# Nanobody swaps against Peptidase M15

An arginine on a loop of the target, Peptidase M15, met side chains from several parts of a designed nanobody. All structures and outcomes here came from computer prediction, and no binding was tested experimentally.

Target sequence: MLNEYSLFYQGAHRVSAHFKIKEFAQKDGRCDKILIDSELVEVLEDVRIHFNAPVIITSGYRTPEYNAKIGGVKNSQHTKGTAADIRVKGVPANKVQQYLKHKYWDRYGIGSYWNFTHIDTREKKARWKK

Starting nanobody: QVQLVESGGGLAKPGGSLRLSCVATGTLSRIAVMGWYRQAPGKDRELVAEITSEGEIDYADSVKGRFTISRDDAKNAVYLQMSDLKSEDTAVYYCNILLARVSGGRPRFQHYWGQGTRVTVSS

This is the structural model for those sequences.
Amino acid sequence: MLNEYSLFYQGAHRVSAHFKIKEFAQKDGRCDKILIDSELVEVLEDVRIHFNAPVIITSGYRTPEYNAKIGGVKNSQHTKGTAADIRVKGVPANKVQQYLKHKYWDRYGIGSYWNFTHIDTREKKARWKK
Amino acid sequence: QVQLVESGGGLAKPGGSLRLSCVATGTLSRIAVMGWYRQAPGKDRELVAEITSEGEIDYADSVKGRFTISRDDAKNAVYLQMSDLKSEDTAVYYCNILLARVSGGRPRFQHYWGQGTRVTVSS
């Protein structure tokens, strides 16, 4: 379920046991609006619990304008509030990618990067490397 | 069904103290987070204090050193000891819990809210 939040009023609120709303905010800090899909949060909590280590969201929600500014693809899942770029403290990116691809073999968008992982809850399964 | 019952609100003078209590009842899974929020007239609801089942505590900057949160897991209760009350603390205070359960092989979370208890601080 997609939810809308305010960074300035709700940023300190928890969306789950290990994640606060502000962790999903547009990274330039200039957008009060935050969109978060609750299904994405469930996947991130699964990763957090599985590796028993902090999950760092390096990119969450992006406005379409911000997404274009940083070179993101048009209609990126980040602009829909369904995507996160993540690292897991002390865990190599390829281990995180292996876990997600194994557990969610039949769904989601999973992007494999050398130093981070992209995960999104898109309807149509997608896999890529860069 | 989950129900949250707050108590302990009321009228206080500046510098005074109040203690809020909240008890969760019903069909409870693991309570991952318990907390207190407040909403003053014409303002958005804000976090006051929260405490996780792992014992991590967060306070709003405006209440640090004056308010103390605690939880009693045997009673499914959360408390807010409010000291050195100020007029700015006037609000409706809401209890909140975050329940955790496993469904479909992964963790799921849901917030539950109390009906609120009014705290008024005036001379």

Residues are numbered sequentially, without an antibody numbering scheme. That arginine, Arg14, initially lay against the binder's Val33 and formed salt bridges with Glu50, Glu56 and Asp58 of CDR2. CDR3 reached from the same target loop to a helix carrying Glu39, Glu42 and Glu45. Each variant was built on and compared with the reference, the best design up to that point.

## 1. Glu56Lys/Pro107Asn

This pair ranked better than the start and became the reference. In CDR2, Lys56 replaced a salt bridge to the target's Arg14 with a nearby like charge. In CDR3, Pro107 had rested on the target's Glu45, Asp46 and Ile49, whereas Asn107 only grazed Glu42 and Ile49.

Neither change obviously explains a gain. Elsewhere, the binder's Glu54 gained a hydrogen bond to His18 and Arg106 settled against Tyr104, while Gly105 lost its backbone bond to Lys103. The loops may have reseated, but neither swap can be credited alone.

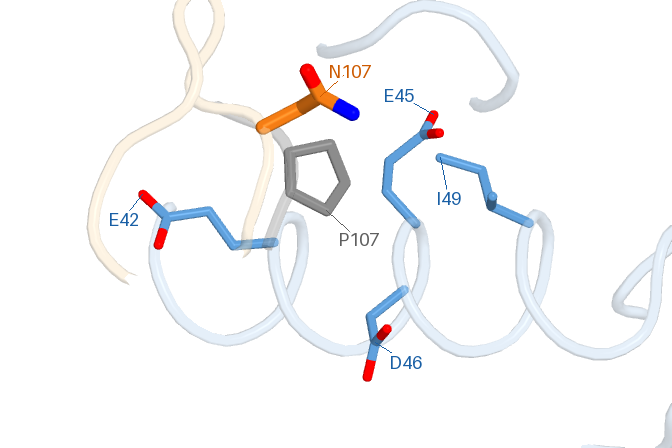
Pro107Asn near Glu42, Glu45, Asp46 and Ile49, with the old side chain gray, the new one orange and target residues blue. Dashes in these pictures mark polar contacts in a single prediction; the text goes by what most predictions agree on, which may be fewer bonds.

## 2. Leu98Tyr/Phe109Tyr

The variant ranked far worse, with no reliable binding pose. In CDR3, Leu98 had touched the target's Ser16, and Phe109 had covered Ser16, Ala17 and Glu45. A larger ring at 98 or an added hydroxyl at 109 may have crowded this patch.

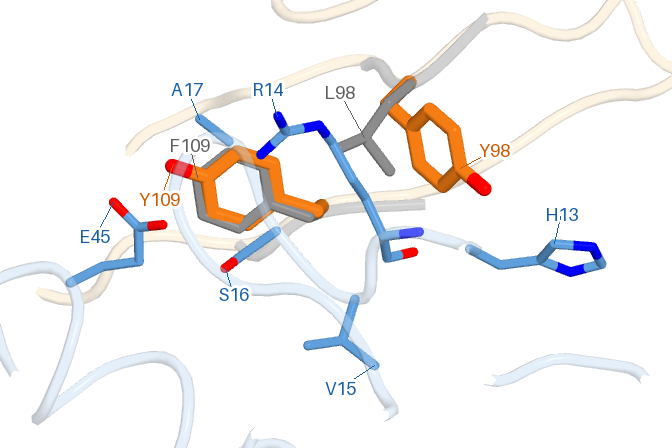
Leu98Tyr/Phe109Tyr overlaid on the earlier pose, near target residues His13 to Ala17 and Glu45.

## 3. Phe109Leu

Phe109Leu was predicted to be very harmful, and the model could not place the binder with confidence. Leucine is hydrophobic but lacks the broad, flat ring, which was probably needed to span the target's loop at Ser16 and Ala17 and its helix at Glu45.

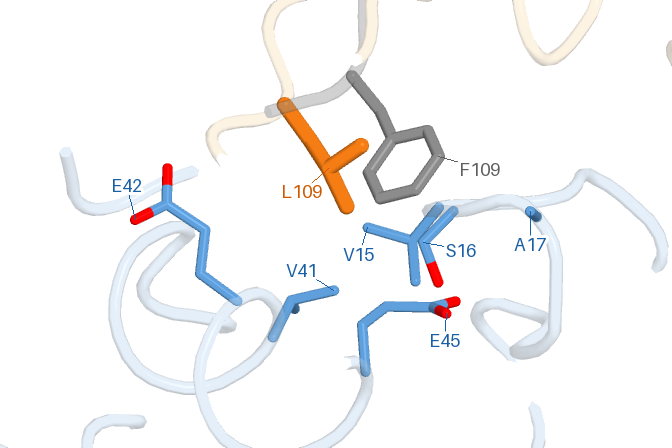
Phe109Leu beside the target's Val15, Ser16, Ala17, Val41, Glu42 and Glu45.

## 4. Val33Ile

This CDR1 swap ranked far worse and left the pose uncertain. Val33 had sat against the target's Arg14. Isoleucine adds just one carbon, which suggests little spare room beside the arginine.

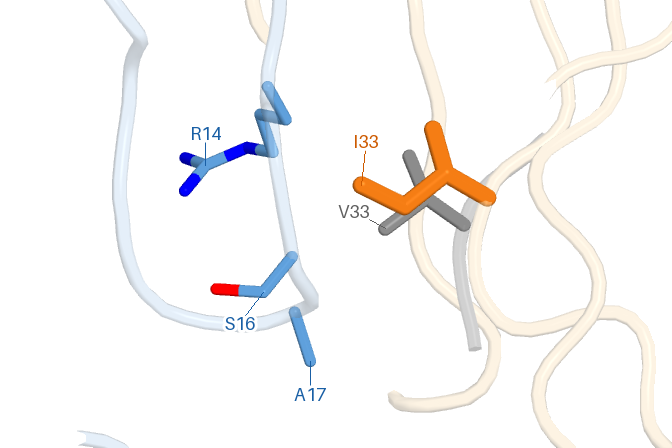
Val33Ile beside the target's Arg14, Ser16 and Ala17.

## 5. Val33Ile/Phe109Leu

Together, these swaps also ranked far below the reference, and no dependable pose emerged. They altered both the contact with the target's Arg14 and the cover over Ser16, Ala17 and Glu45. Adding bulk at one position did not offset removing it at the other.

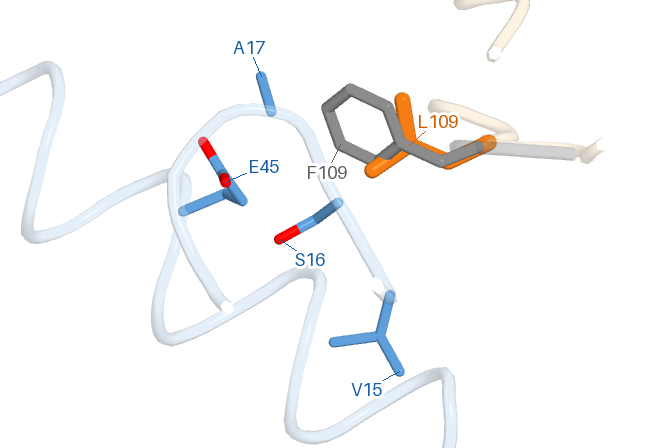
Phe109Leu overlaid on the earlier pose, with the target's Val15, Ser16, Ala17 and Glu45.

## 6. Val33Leu/Thr52Glu

The pair was predicted to be very harmful, leaving the binder's position unresolved. Val33 had pressed on the target's Arg14, and Thr52 in CDR2 had brushed it. Glutamate could in principle pair with arginine, but both replacements were longer and may not have fitted.

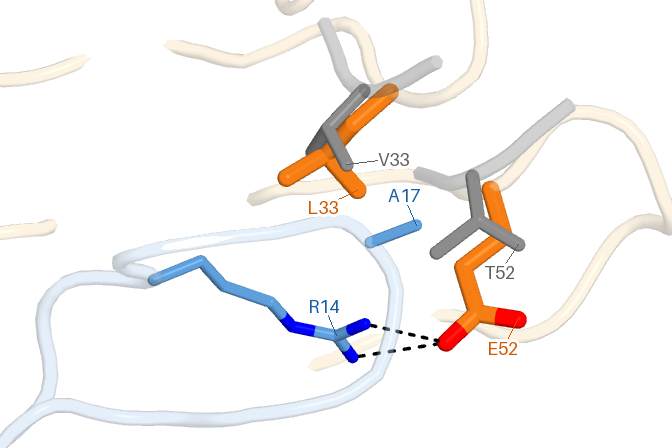
Val33Leu/Thr52Glu beside the target's Arg14 and Ala17.

## 7. Arg106Phe

Arg106Phe was predicted to be harmless, ranking about level with the reference, and was not kept. This CDR3 arginine had formed salt bridges with the target's Glu39 and Glu42, hydrogen-bonded to Tyr108, and lain against Glu42 and Tyr104. Phenylalanine lost the polar links but nestled against Glu42, Val43 and Tyr104. Nonpolar contact apparently made up for the lost charge pairing.

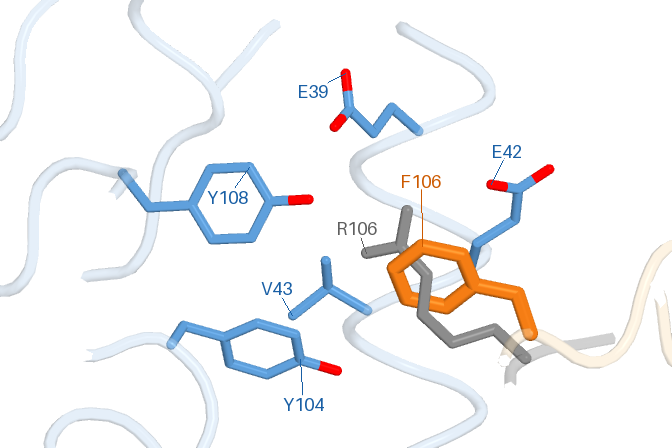
Arg106Phe among the target's Glu39, Glu42, Val43, Tyr104 and Tyr108.

## 8. Glu54Ile/Leu98Tyr

This combination ranked far worse and yielded no trustworthy pose. Isoleucine could not keep the hydrogen bond from Glu54, in CDR2, to the target's His18, and tyrosine again enlarged the residue beside Ser16. Either could have been responsible.

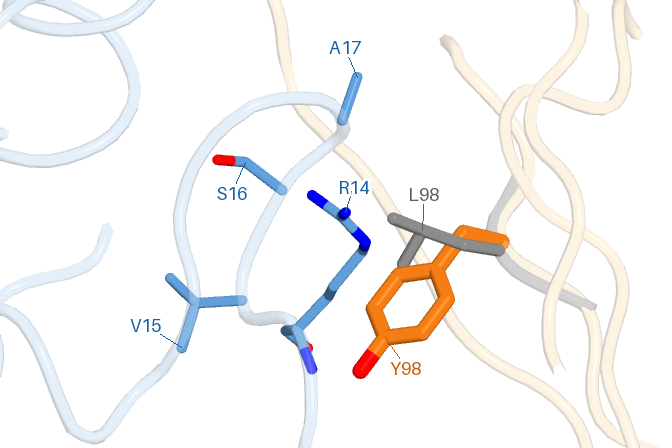
Leu98Tyr overlaid on the earlier pose, with the target's Arg14, Val15, Ser16 and Ala17.

## 9. Arg108Lys

Arg108Lys was predicted to be helpful and was carried into the new reference. The CDR3 lysine still leaned on the target's Glu42 but lacked the arginine's salt bridge to it. The binder's Glu54 also lost its bond to His18. These losses do not explain the gain, though they suggest that neither link was essential.

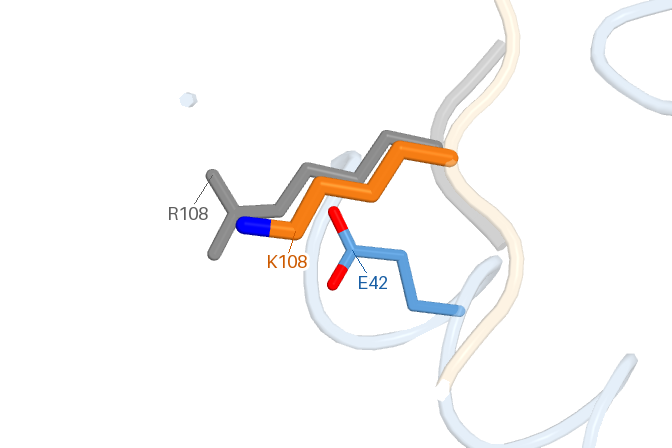
Arg108Lys beside the target's Glu42.

## 10. Phe109Leu

Repeated on the Lys108 reference, Phe109Leu again ranked far worse, without a credible pose. The neighboring lysine had evidently not eased the need for a ring over the target's Ser16, Ala17 and Glu45.

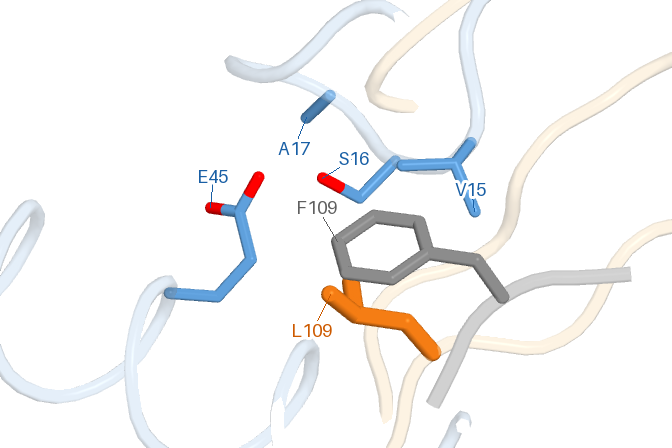
Phe109Leu with the target's Val15, Ser16, Ala17 and Glu45.

## 11. Asn107Leu

The leucine variant ranked worse. Like asparagine, it only skimmed the target's Glu42 and Ile49, so its hydrophobic side chain found little to bury against. The binder's Arg106 picked up a salt bridge to Glu39 in this model but also approached the target's Arg107, and that repulsion may have contributed.

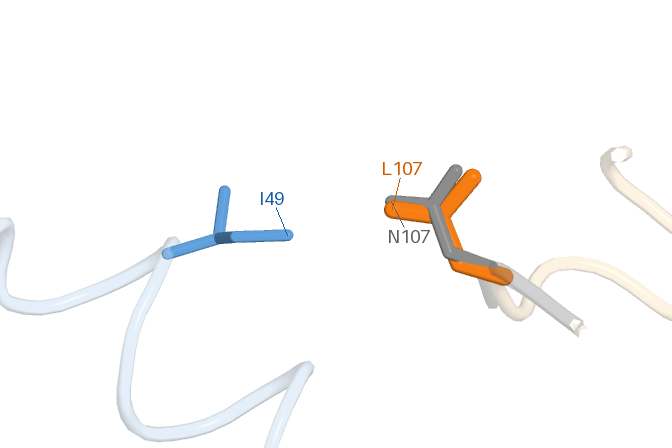
Asn107Leu near the target's Ile49.

## 12. Glu50Asn

With Glu50Asn the design ranked better and became the reference. Glu50 had lain against the target's Arg14 and formed salt bridges with it and Lys20, while the shorter, neutral asparagine made only light contact with Ala12 and Arg14.

Hydrogen bonds appeared elsewhere, from the binder's Tyr37 and His111 to His13, and from Glu54 to His18. Asparagine may have let the target loop settle more favorably, with Asp58 still available to pair with its positive charges.

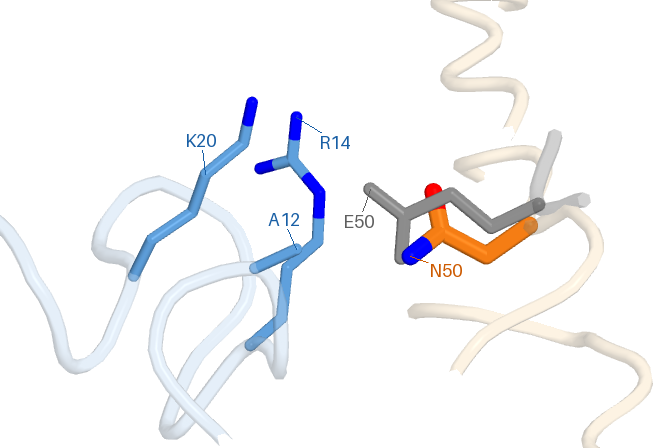
Glu50Asn near the target's Ala12, Arg14 and Lys20.

## 13. Glu54Tyr

Glu54Tyr was predicted to be very harmful, and the pose became unreliable. It replaced the acid bonded to the target's His18 with a bulky ring. Since variant 9 had ranked better without that bond, size or the missing charge seems a likelier cause than the bond alone.

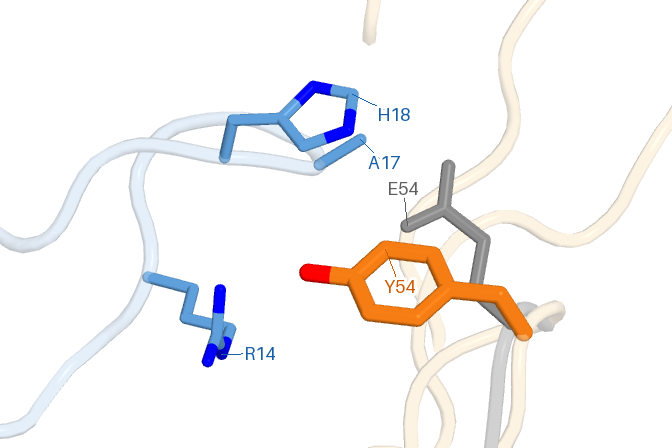
Glu54Tyr overlaid on the earlier pose, with the target's Arg14, Ala17 and His18.

## 14. Asn50Glu/Lys56Glu

Restoring both starting glutamates ranked worse. Asn50 and Lys56 had been in only slight contact with the target's Arg14, and both glutamates formed salt bridges with it. The binder's Asp44 also gained a hydrogen bond to Tyr9, and Lys108 a salt bridge to Glu42.

Clustered acids can repel one another and are costly to strip of water, which may have outweighed these links. The result agreed with variant 12 but did not isolate position 56.

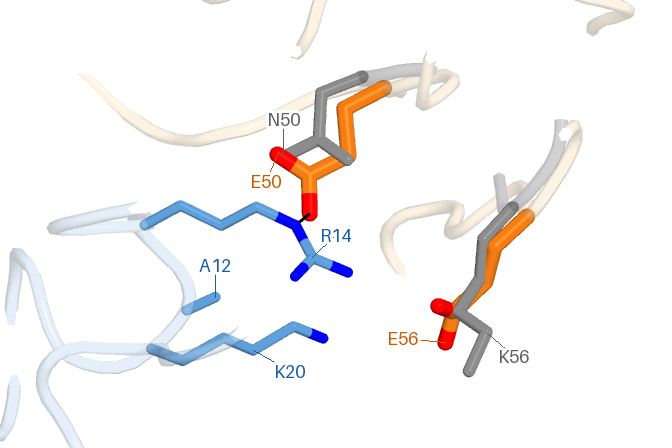
Asn50Glu/Lys56Glu near the target's Ala12, Arg14 and Lys20.

## 15. Arg106Tyr/Phe109Trp

These CDR3 swaps ranked far worse, with no convincing placement. Tyr106 removed the charge facing the target's Glu39 and Glu42, and Trp109 enlarged the ring over Ser16, Ala17 and Glu45. Phenylalanine had been tolerated at 106, so tryptophan is the stronger suspect, though it was not tested alone.

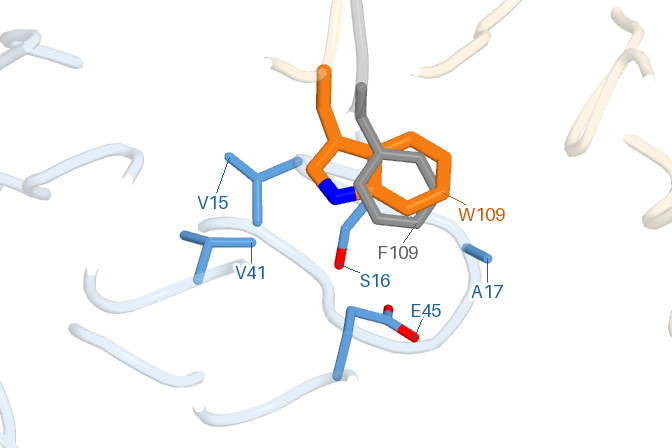
Phe109Trp beside the target's Val15, Ser16, Ala17, Val41 and Glu45.

## 16. Asp58Asn/Arg106His

Predicted to be very harmful, this pair left the complex poorly defined. Asn58 neutralized the acid that bridged the target's Arg14 and Lys20, while His106 was shorter and mostly uncharged opposite Glu39 and Glu42. With positions 50 and 56 no longer acidic, Asp58 may have been hard to spare, but the histidine could also have been responsible.

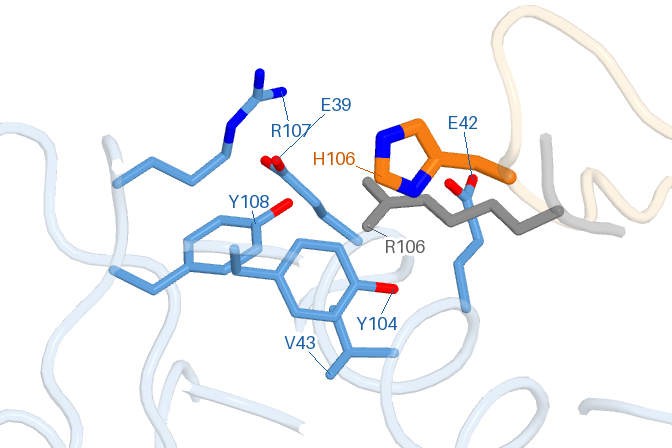
Arg106His overlaid on the earlier pose, with the target's Glu39, Glu42, Val43, Tyr104, Arg107 and Tyr108.

## 17. Thr52Gln

Thr52Gln ranked far worse, and no pose could be trusted. In this reference, Thr52 sat directly against the target's Arg14. As with glutamate in variant 6, a longer side chain may have had no room there.

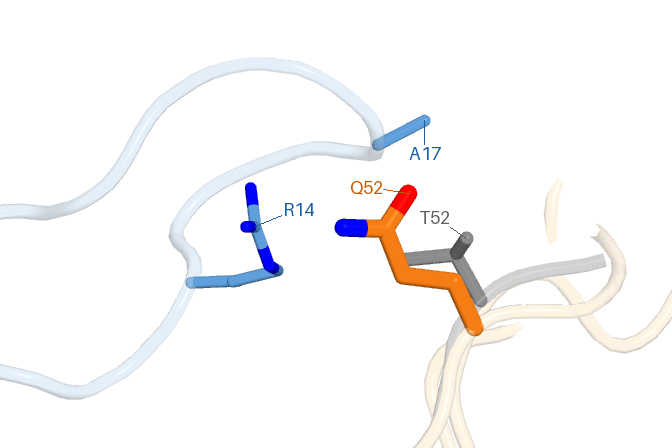
Thr52Gln beside the target's Arg14 and Ala17.

## What the target wants

The best design was variant 12, carrying Glu50Asn/Glu56Lys/Pro107Asn/Arg108Lys. It ranked far better than the start, and its interface was predicted with confidence.

Final nanobody: QVQLVESGGGLAKPGGSLRLSCVATGTLSRIAVMGWYRQAPGKDRELVANITSEGKIDYADSVKGRFTISRDDAKNAVYLQMSDLKSEDTAVYYCNILLARVSGGRNKFQHYWGQGTRVTVSS

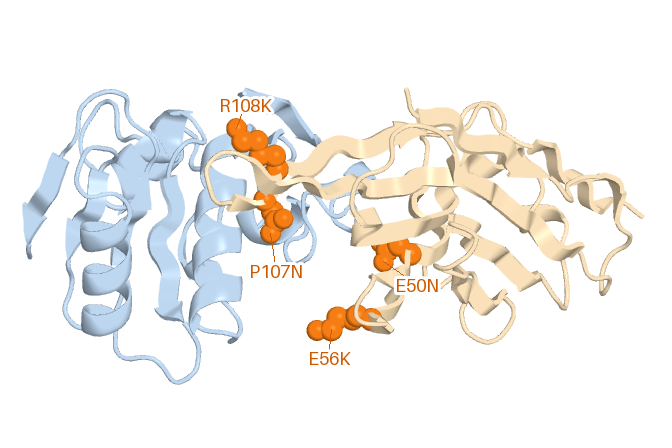
The final complex, with the target pale blue, the binder pale orange and side chains that differ from the start as orange spheres.

Around the target's Arg14, the predictions favored compact Val33 and Thr52, neutral Asn50, and a retained Asp58 bridging to Lys20. Along the same loop, the best design offered hydrogen bonds from Tyr37 and His111 to His13, and from Glu54 to His18.

In CDR3, they favored Phe109 across the target's Ser16, Ala17 and Glu45, with Leu98 alongside. Against the helix, arginine and phenylalanine served about equally at binder position 106, asparagine outranked leucine at 107, and lysine outranked arginine at 108.

The predictions argued against longer side chains at binder positions 33 and 52, tyrosine at 54 and leucine at 109. Larger rings at 98 and 109 were also suspect, though seen only in combinations. Surrounding the target's Arg14 with more acids was disfavored even when it added salt bridges.